Biochemist: An arginine stands out on one strand of our target, a polyisoprenoid-binding protein from Nonomuraea, where both helices of a 70-residue minibinder meet it.

Target sequence: MYPSELTGAYTIDPAHSRFGFVARHAMVTKVRGSIPVQEATAQLNAGNPAASTVRVVLDATGIHTGNQLRDDHLRTGDFLDATAHPHITFDSTSVKHLDGDSFEVTGDLTIRGTTRQITVPLDYAGTAVDAQGLTRVGFEGSTVINRKDFGITYNAVLETGGVMISERITLEFDLSAVKTA

Starting binder: SMTPAEKVLERFRIVLAGYIKFEAEVSELQRQRKPGDGELSARLKRGNAFLDAVFDYLLALYREYKILSQ

The two are predicted to dock like this:
Amino acid sequence: MYPSELTGAYTIDPAHSRFGFVARHAMVTKVRGSIPVQEATAQLNAGNPAASTVRVVLDATGIHTGNQLRDDHLRTGDFLDATAHPHITFDSTSVKHLDGDSFEVTGDLTIRGTTRQITVPLDYAGTAVDAQGLTRVGFEGSTVINRKDFGITYNAVLETGGVMISERITLEFDLSAVKTA
Amino acid sequence: SMTPAEKVLERFRIVLAGYIKFEAEVSELQRQRKPGDGELSARLKRGNAFLDAVFDYLLALYREYKILSQ
Repeated sequence: MYPSELTGAYTIDPAHSRFGFVARHAMVTKVRGSIPVQEATAQLNAGNPAASTVRVVLDATGIHTGNQLRDDHLRTGDFLDATAHPHITFDSTSVKHLDGDSFEVTGDLTIRGTTRQITVPLDYAGTAVDAQGLTRVGFEGSTVINRKDFGITYNAVLETGGVMISERITLEFDLSAVKTA
Repeated sequence: SMTPAEKVLERFRIVLAGYIKFEAEVSELQRQRKPGDGELSARLKRGNAFLDAVFDYLLALYREYKILSQ
């Protein structure tokens, strides 16, 4: 049972949160990056966590992997097509409380204009009061998606004869939500 | 008889073929995921962990091949 004071409206703090990913390029390297949040809000219900909701809007044009040529390529029609589809969105449709502090959030993920339902396991990481007296709630989690489900089909062939780019994208979440009401 | 580099490359190709096949199987299971299906969720966690381990092994094999091919 969570303290009733945790019920309320929250904004995910972009300065203390990360929406990250791991891509497996050419079977010989991992590419790690993040996508900045444009807007991310939640309604949390401490007495009935299943009634909670979350909405996230990420700015696909801001994708960052630490390499400008790669980031430029990820924005093109080979990958995100960010000019035509500048937003990656997630709209929750259900929340299930598992054992302890574990949850499954199901919702509609839209990437590159294609929407797929996904289920994201998240763990409640704790509550704190910050230096300004604001309530903060932490969550962390990860899930795996298949990029081809969102129309991201770019591939290249290794000189050794293998398939170049894994279909699996690992999404990583480290979230700090600040209570606003 | 195969050189050491050729032996490593052969292993890389065999393991890669297995990785691609199992990746497709896990992707199909992922598409079947529904809220509250704890058994499917556990299978996906194990499958993805295995794929991650195999990918790291493929990275190690490729690096070894590059060294042996210099």

Structural biologist: That is the target's Arg168. All structures and outcomes here are computed, and no experiment backs them.

Biochemist: Take Arg33Glu, Leu51Tyr and Phe55Ser together. Binder Arg33 pairs with target Glu104, Leu51 rests against target Arg168, and Phe55 against target Arg24 and Lys30.

Structural biologist: Predicted affinity is lower, and no reliable pose emerges. Charge repulsion at Glu104 or lost aromatic packing could contribute.

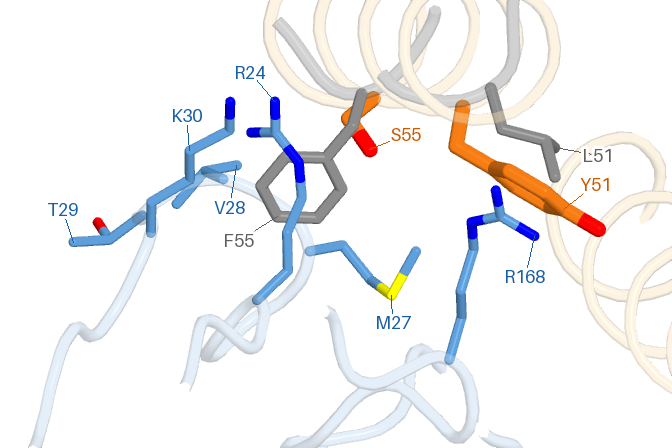
Phe55Ser and Leu51Tyr near target Arg24, Lys30 and Arg168, with old side chains gray, new ones orange and target residues blue. The close-ups each come from a single predicted structure, whose polar contacts are dashed; the description keeps to bonds found in a majority of the models.

Biochemist: What about Leu16Ala, Ser41Asp and Phe55Met? Leu16 touches target Gly162, and Ser41 hydrogen-bonds to target Glu104.

Structural biologist: That scores far below the start, with no dependable placement. Asp41 may repel Glu104, though the mutations cannot be separated.

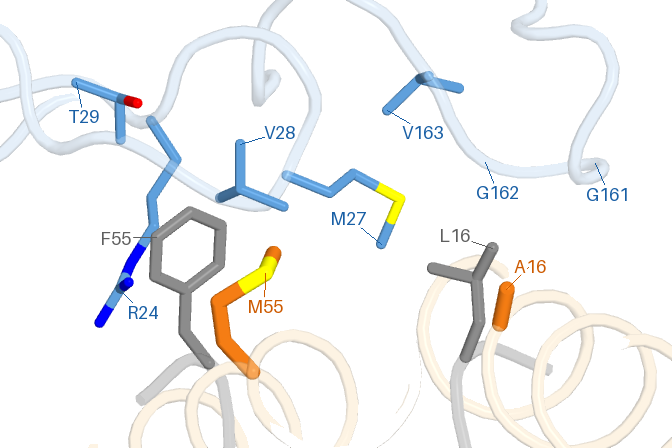
Phe55Met and Leu16Ala with target Arg24, Val28 and Gly162.

Biochemist: And Asp52Glu alone? Asp52 forms salt bridges with target Arg24 and Arg168.

Structural biologist: It is strongly disfavored by the calculation, and the pose becomes uncertain. The charge is unchanged, so the extra methylene probably misplaces the carboxylate between the arginines.

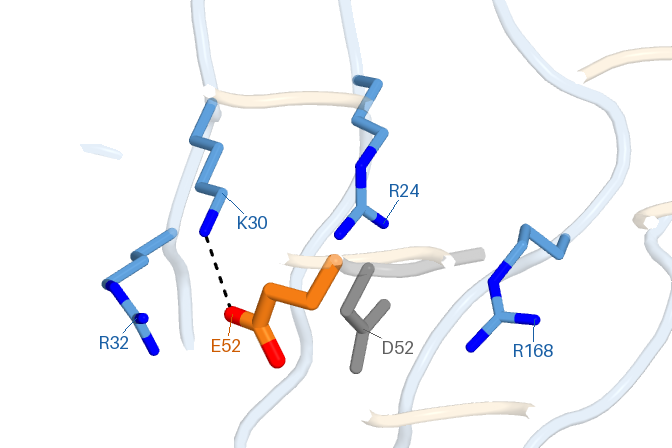
Asp52Glu with target Arg24 and Arg168.

Biochemist: Consider Asn48Met with Leu59Val. Asn48 touches target Val144 and hydrogen-bonds to Arg168, while Leu59 contacts target Val28.

Structural biologist: The modelled interface deteriorates sharply, leaving no trustworthy arrangement. Methionine cannot reproduce the amide's hydrogen bonding, which may be part of it.

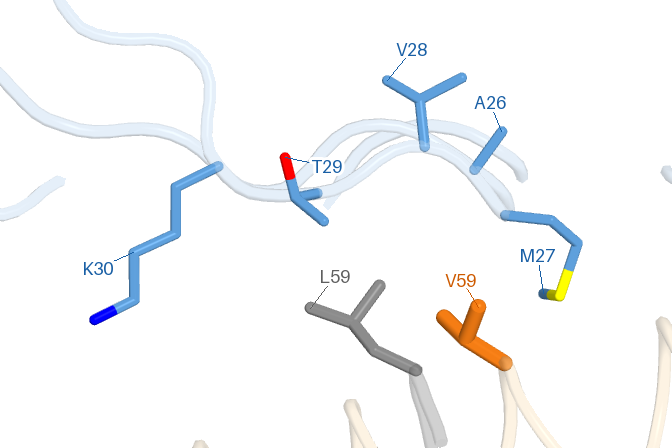
Leu59Val near target Ala26, Met27 and Val28.

Biochemist: How about Pro35Glu, Asn48Arg and Phe55Asp? Besides those two interface positions, this changes Pro35, which grazes target Glu104 and its neighbors.

Structural biologist: Predicted affinity is much lower, without a clear pose. Arg48 would plausibly repel target Arg168, but any of the three could be responsible.

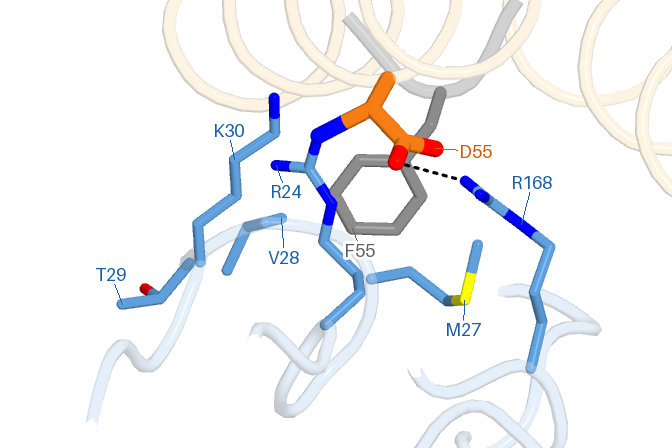
Phe55Asp near target Arg24, Lys30 and Arg168.

Biochemist: Now Ser41Ala and Phe55Trp, replacing the hydroxyl that bonds to target Glu104 and the ring beside target Arg24.

Structural biologist: This variant is predicted to bind more tightly and becomes the running best. Ala41 only brushes Glu104, while Trp55 lies against target Arg24, His25, Val163, Ile165 and Ser166. The broader ring probably fills this surface better, although neither mutation appears alone. Binder Tyr19 and Glu23 lose their hydrogen bonds to Ser166.

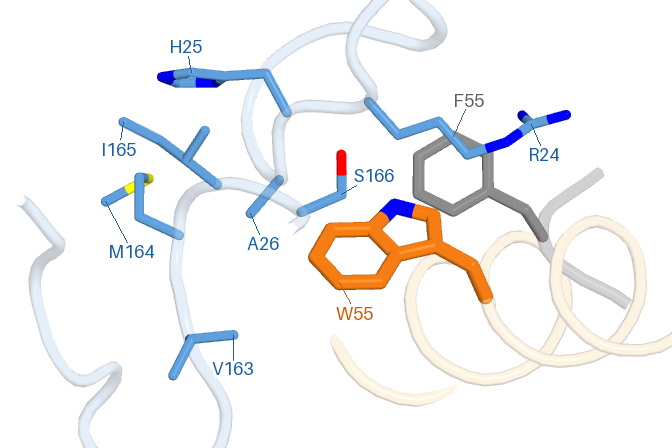
Phe55Trp among target Arg24, His25, Val163, Ile165 and Ser166.

Biochemist: From there, Phe12Gln, Gln30Val and Leu59Met? Phe12 covers target Thr160 and Gly162, Gln30 touches target Val144, and Leu59 now meets target Ala26.

Structural biologist: It scores far below the running best, and its position is unresolved. Removing the ring from that target loop is one possible cause.

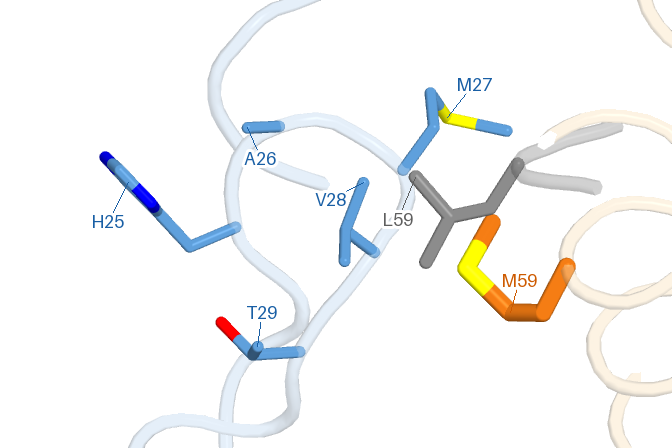
Leu59Met near target Ala26, Met27 and Thr29.

Biochemist: What of Asp52Glu with Lys66Met? Asp52 still bridges both arginines, and Lys66 pairs with target Glu159.

Structural biologist: The calculation strongly disfavors it and settles on no convincing complex. Glu52 may suffice to explain that, as earlier, and methionine also forfeits a salt bridge.

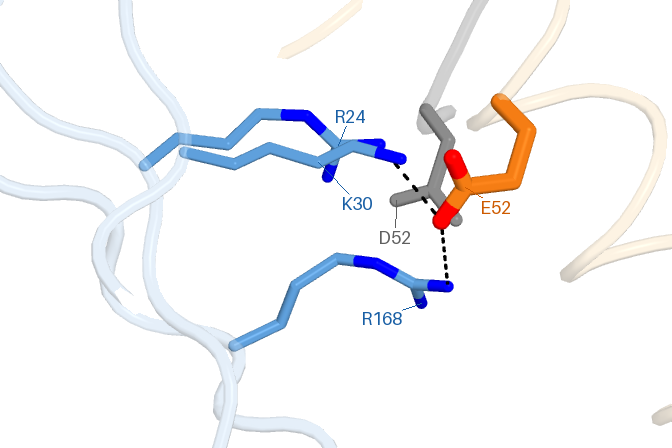
Asp52Glu with target Arg24, Lys30 and Arg168.

Biochemist: And Pro35Ala with Asp52Gln? Pro35 now leans on target Lys96, and Asp52 keeps its arginine partners.

Structural biologist: Predicted binding is much weaker, with no reliable docking. Glutamine is longer and neutral, so it probably suits the arginines poorly; losing proline may also loosen the binder's loop.

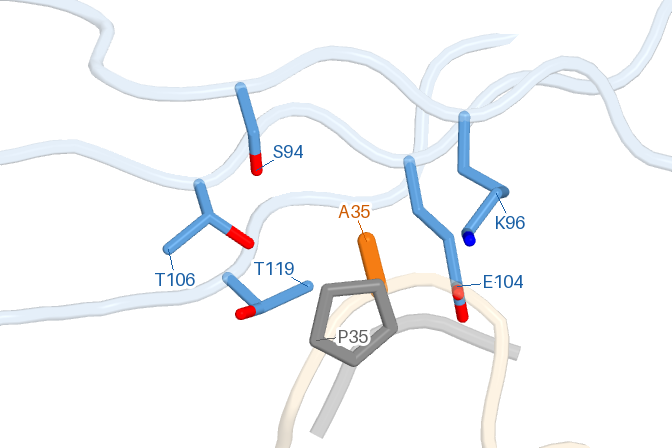
Pro35Ala near target Lys96, Glu104 and Thr106.

Biochemist: Take Leu16Ala by itself, shortening the side chain against target Gly162.

Structural biologist: The modelled interface improves, so it is carried forward. Ala16 makes no lasting target contact, but binder Tyr19 and Glu23 regain their bonds to Ser166, and Glu23 its bond to target Glu167's backbone. Perhaps the first helix settles differently.

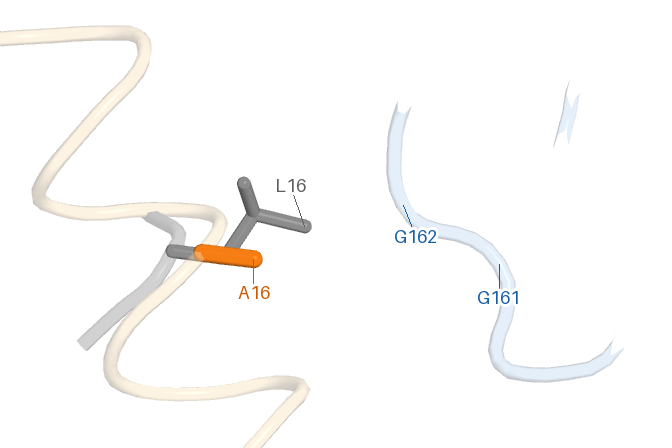
Leu16Ala beside target Gly161 and Gly162.

Biochemist: Then Phe12Tyr with Ala16Leu? Phe12 lies over target Thr160 and Gly162, and Ala16 has no steady partner.

Structural biologist: Predicted affinity is higher, and both mutations stay. Tyr12 keeps the packing and adds a hydrogen bond to Thr160. Leu16 touches Gly162 again, and the regained bonds disappear. Since alanine was favored beside Phe12, the new hydroxyl is the likelier help, though the positions may interact.

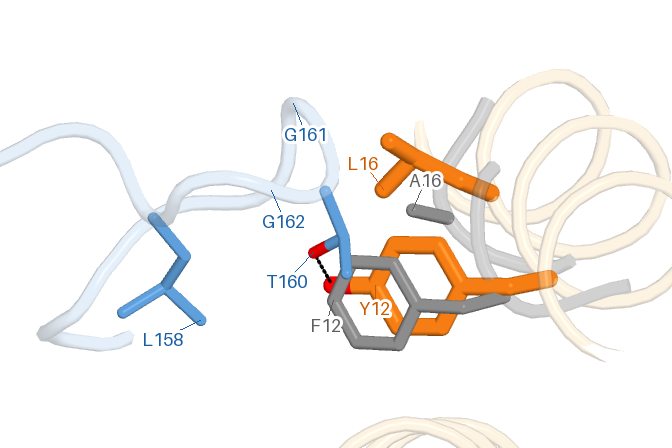
Phe12Tyr and Ala16Leu with target Thr160, Gly161 and Gly162.

Biochemist: What about Gly36Lys and Asn48Gln? Gly36's backbone bonds to target Glu104, and Asn48 bonds to Arg168 through both backbone and side chain.

Structural biologist: Predicted affinity falls steeply, and the pose is undetermined. The binder's loop may need glycine's flexibility, or the longer amide may overshoot.

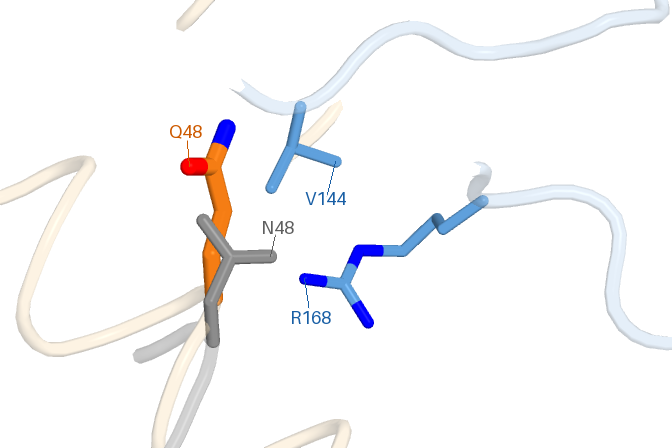
Asn48Gln with target Val144 and Arg168.

Biochemist: How do Ile20Glu, Leu44Ile and Ala60Glu fare? None of the original residues touches the target consistently.

Structural biologist: The variant scores about level with the running best, which stands. The replacements also stay clear of the target, probably explaining the small effect despite minor contact shifts elsewhere.

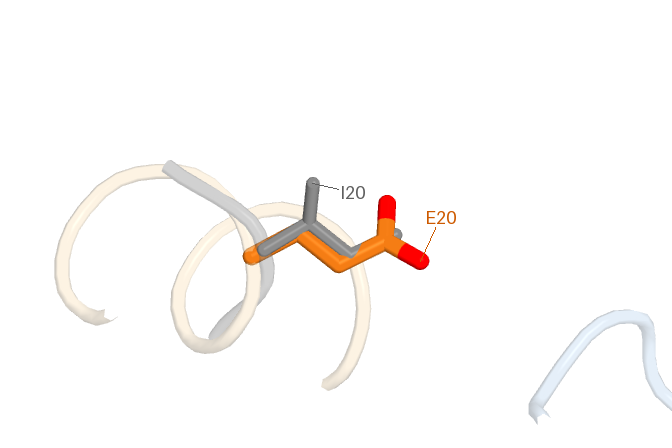
Ile20Glu, with no target residue close enough to draw.

Biochemist: Now Ile20Glu, Arg33Tyr and Leu59Asp. Ile20 has no partner, Arg33 pairs with target Glu104 and touches Thr119 and Pro121, and Leu59 contacts target Ala26 and Thr29.

Structural biologist: It is favored by the calculation and becomes the running best. Tyr33 hydrogen-bonds to Glu104 and rests on Thr119. Asp59 keeps Ala26 and bonds to target Met27's backbone. Binder Arg63 also bonds to that backbone, and binder Tyr62 to target Glu159. Glu20 remains out of contact, so the gain probably comes from position 33, 59 or both.

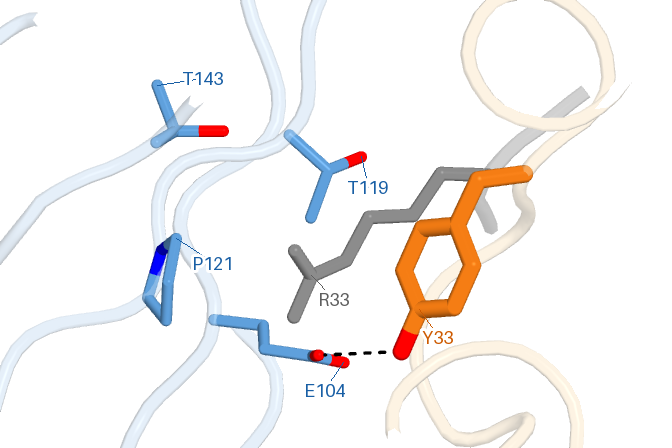
Arg33Tyr with target Glu104, Thr119 and Pro121.

Biochemist: And Asp52Glu with Asp59Asn? These aspartates hold the target's arginine pair and Met27 backbone, respectively.

Structural biologist: This variant is predicted to bind more weakly. Glu52 keeps the Arg24 salt bridge but loses Arg168, again suggesting that length matters. Asn59 bonds to target His25's backbone instead of Met27's, which may contribute.

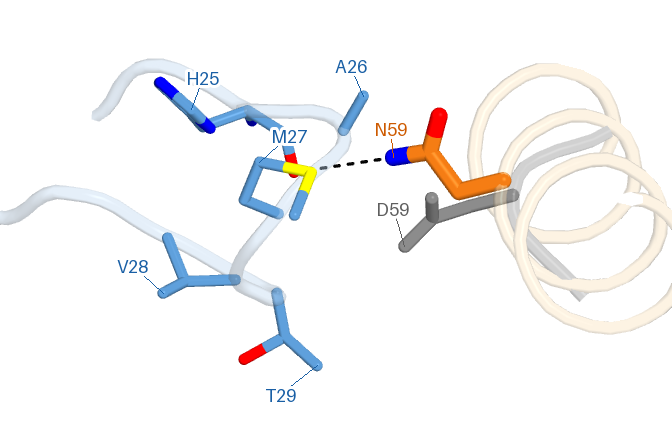
Asp59Asn near target His25, Ala26 and Met27.

Biochemist: Consider Asn48Glu and Leu51His. Both original residues touch target Arg168, with Asn48 also hydrogen-bonding to it.

Structural biologist: The modelled interface deteriorates. Glu48 touches only target Val144, while His51 contacts both arginines. Arg168 gains a salt bridge with binder Glu23 but loses the one with Asp52. An added negative charge apparently cannot replace the original geometry.

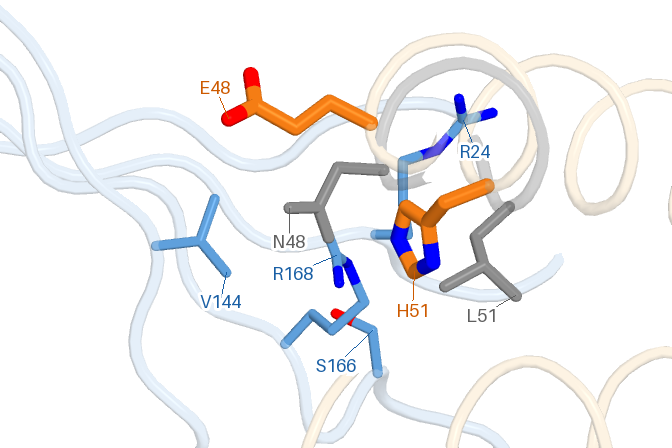
Asn48Glu and Leu51His with target Arg24, Val144 and Arg168.

Biochemist: What about Gln30Leu and Asp59Val? Gln30 skims target Thr143 and Val144, and Asp59 bonds to target Met27's backbone.

Structural biologist: It scores below the running best. Leu30 hardly reaches Val144, and Val59 touches Ala26 but cannot make the hydrogen bond, a likely cost. Binder Ser27 also loses its bond to target Asn146.

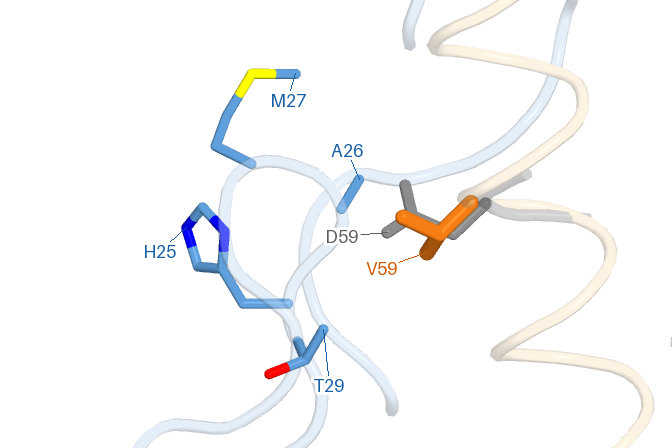
Asp59Val near target Ala26, Met27 and Thr29.

Biochemist: Which design comes out best overall?

Structural biologist: The one carrying Phe12Tyr, Ile20Glu, Arg33Tyr, Ser41Ala, Phe55Trp and Leu59Asp. It scores far above the start, with a confidently predicted interface.

Final binder: SMTPAEKVLERYRIVLAGYEKFEAEVSELQRQYKPGDGELAARLKRGNAFLDAVWDYLDALYREYKILSQ

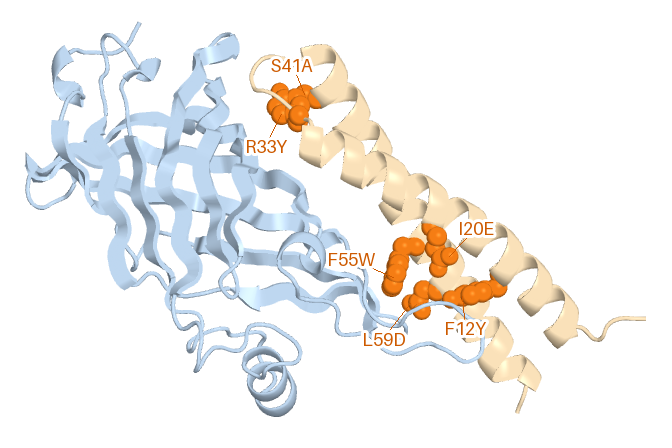
The final complex, with the target pale blue, the binder pale orange and side chains that differ from the start as orange spheres.

Biochemist: So what does this target want from a binder?

Structural biologist: The predictions favor short polar side chains around the target's arginines: Asp52 bridging Arg24 and Arg168, and Asn48 bonding to Arg168, with Leu51 alongside. They favor a broad aromatic, Trp55, between target Arg24 and the Val163 to Ser166 stretch. Tyr12 and Tyr33 combine packing with hydrogen bonds to target Thr160 and Glu104, and Asp59 suits the Met27 backbone. Positions 16 and 20 seem more forgiving.

Avoid lengthening Asp52, the clearest lesson. With less certainty, since those mutations come in groups, avoid replacing Asn48, removing the rings at 12 and 55, altering Pro35 or Gly36, or placing acids beside target Glu104.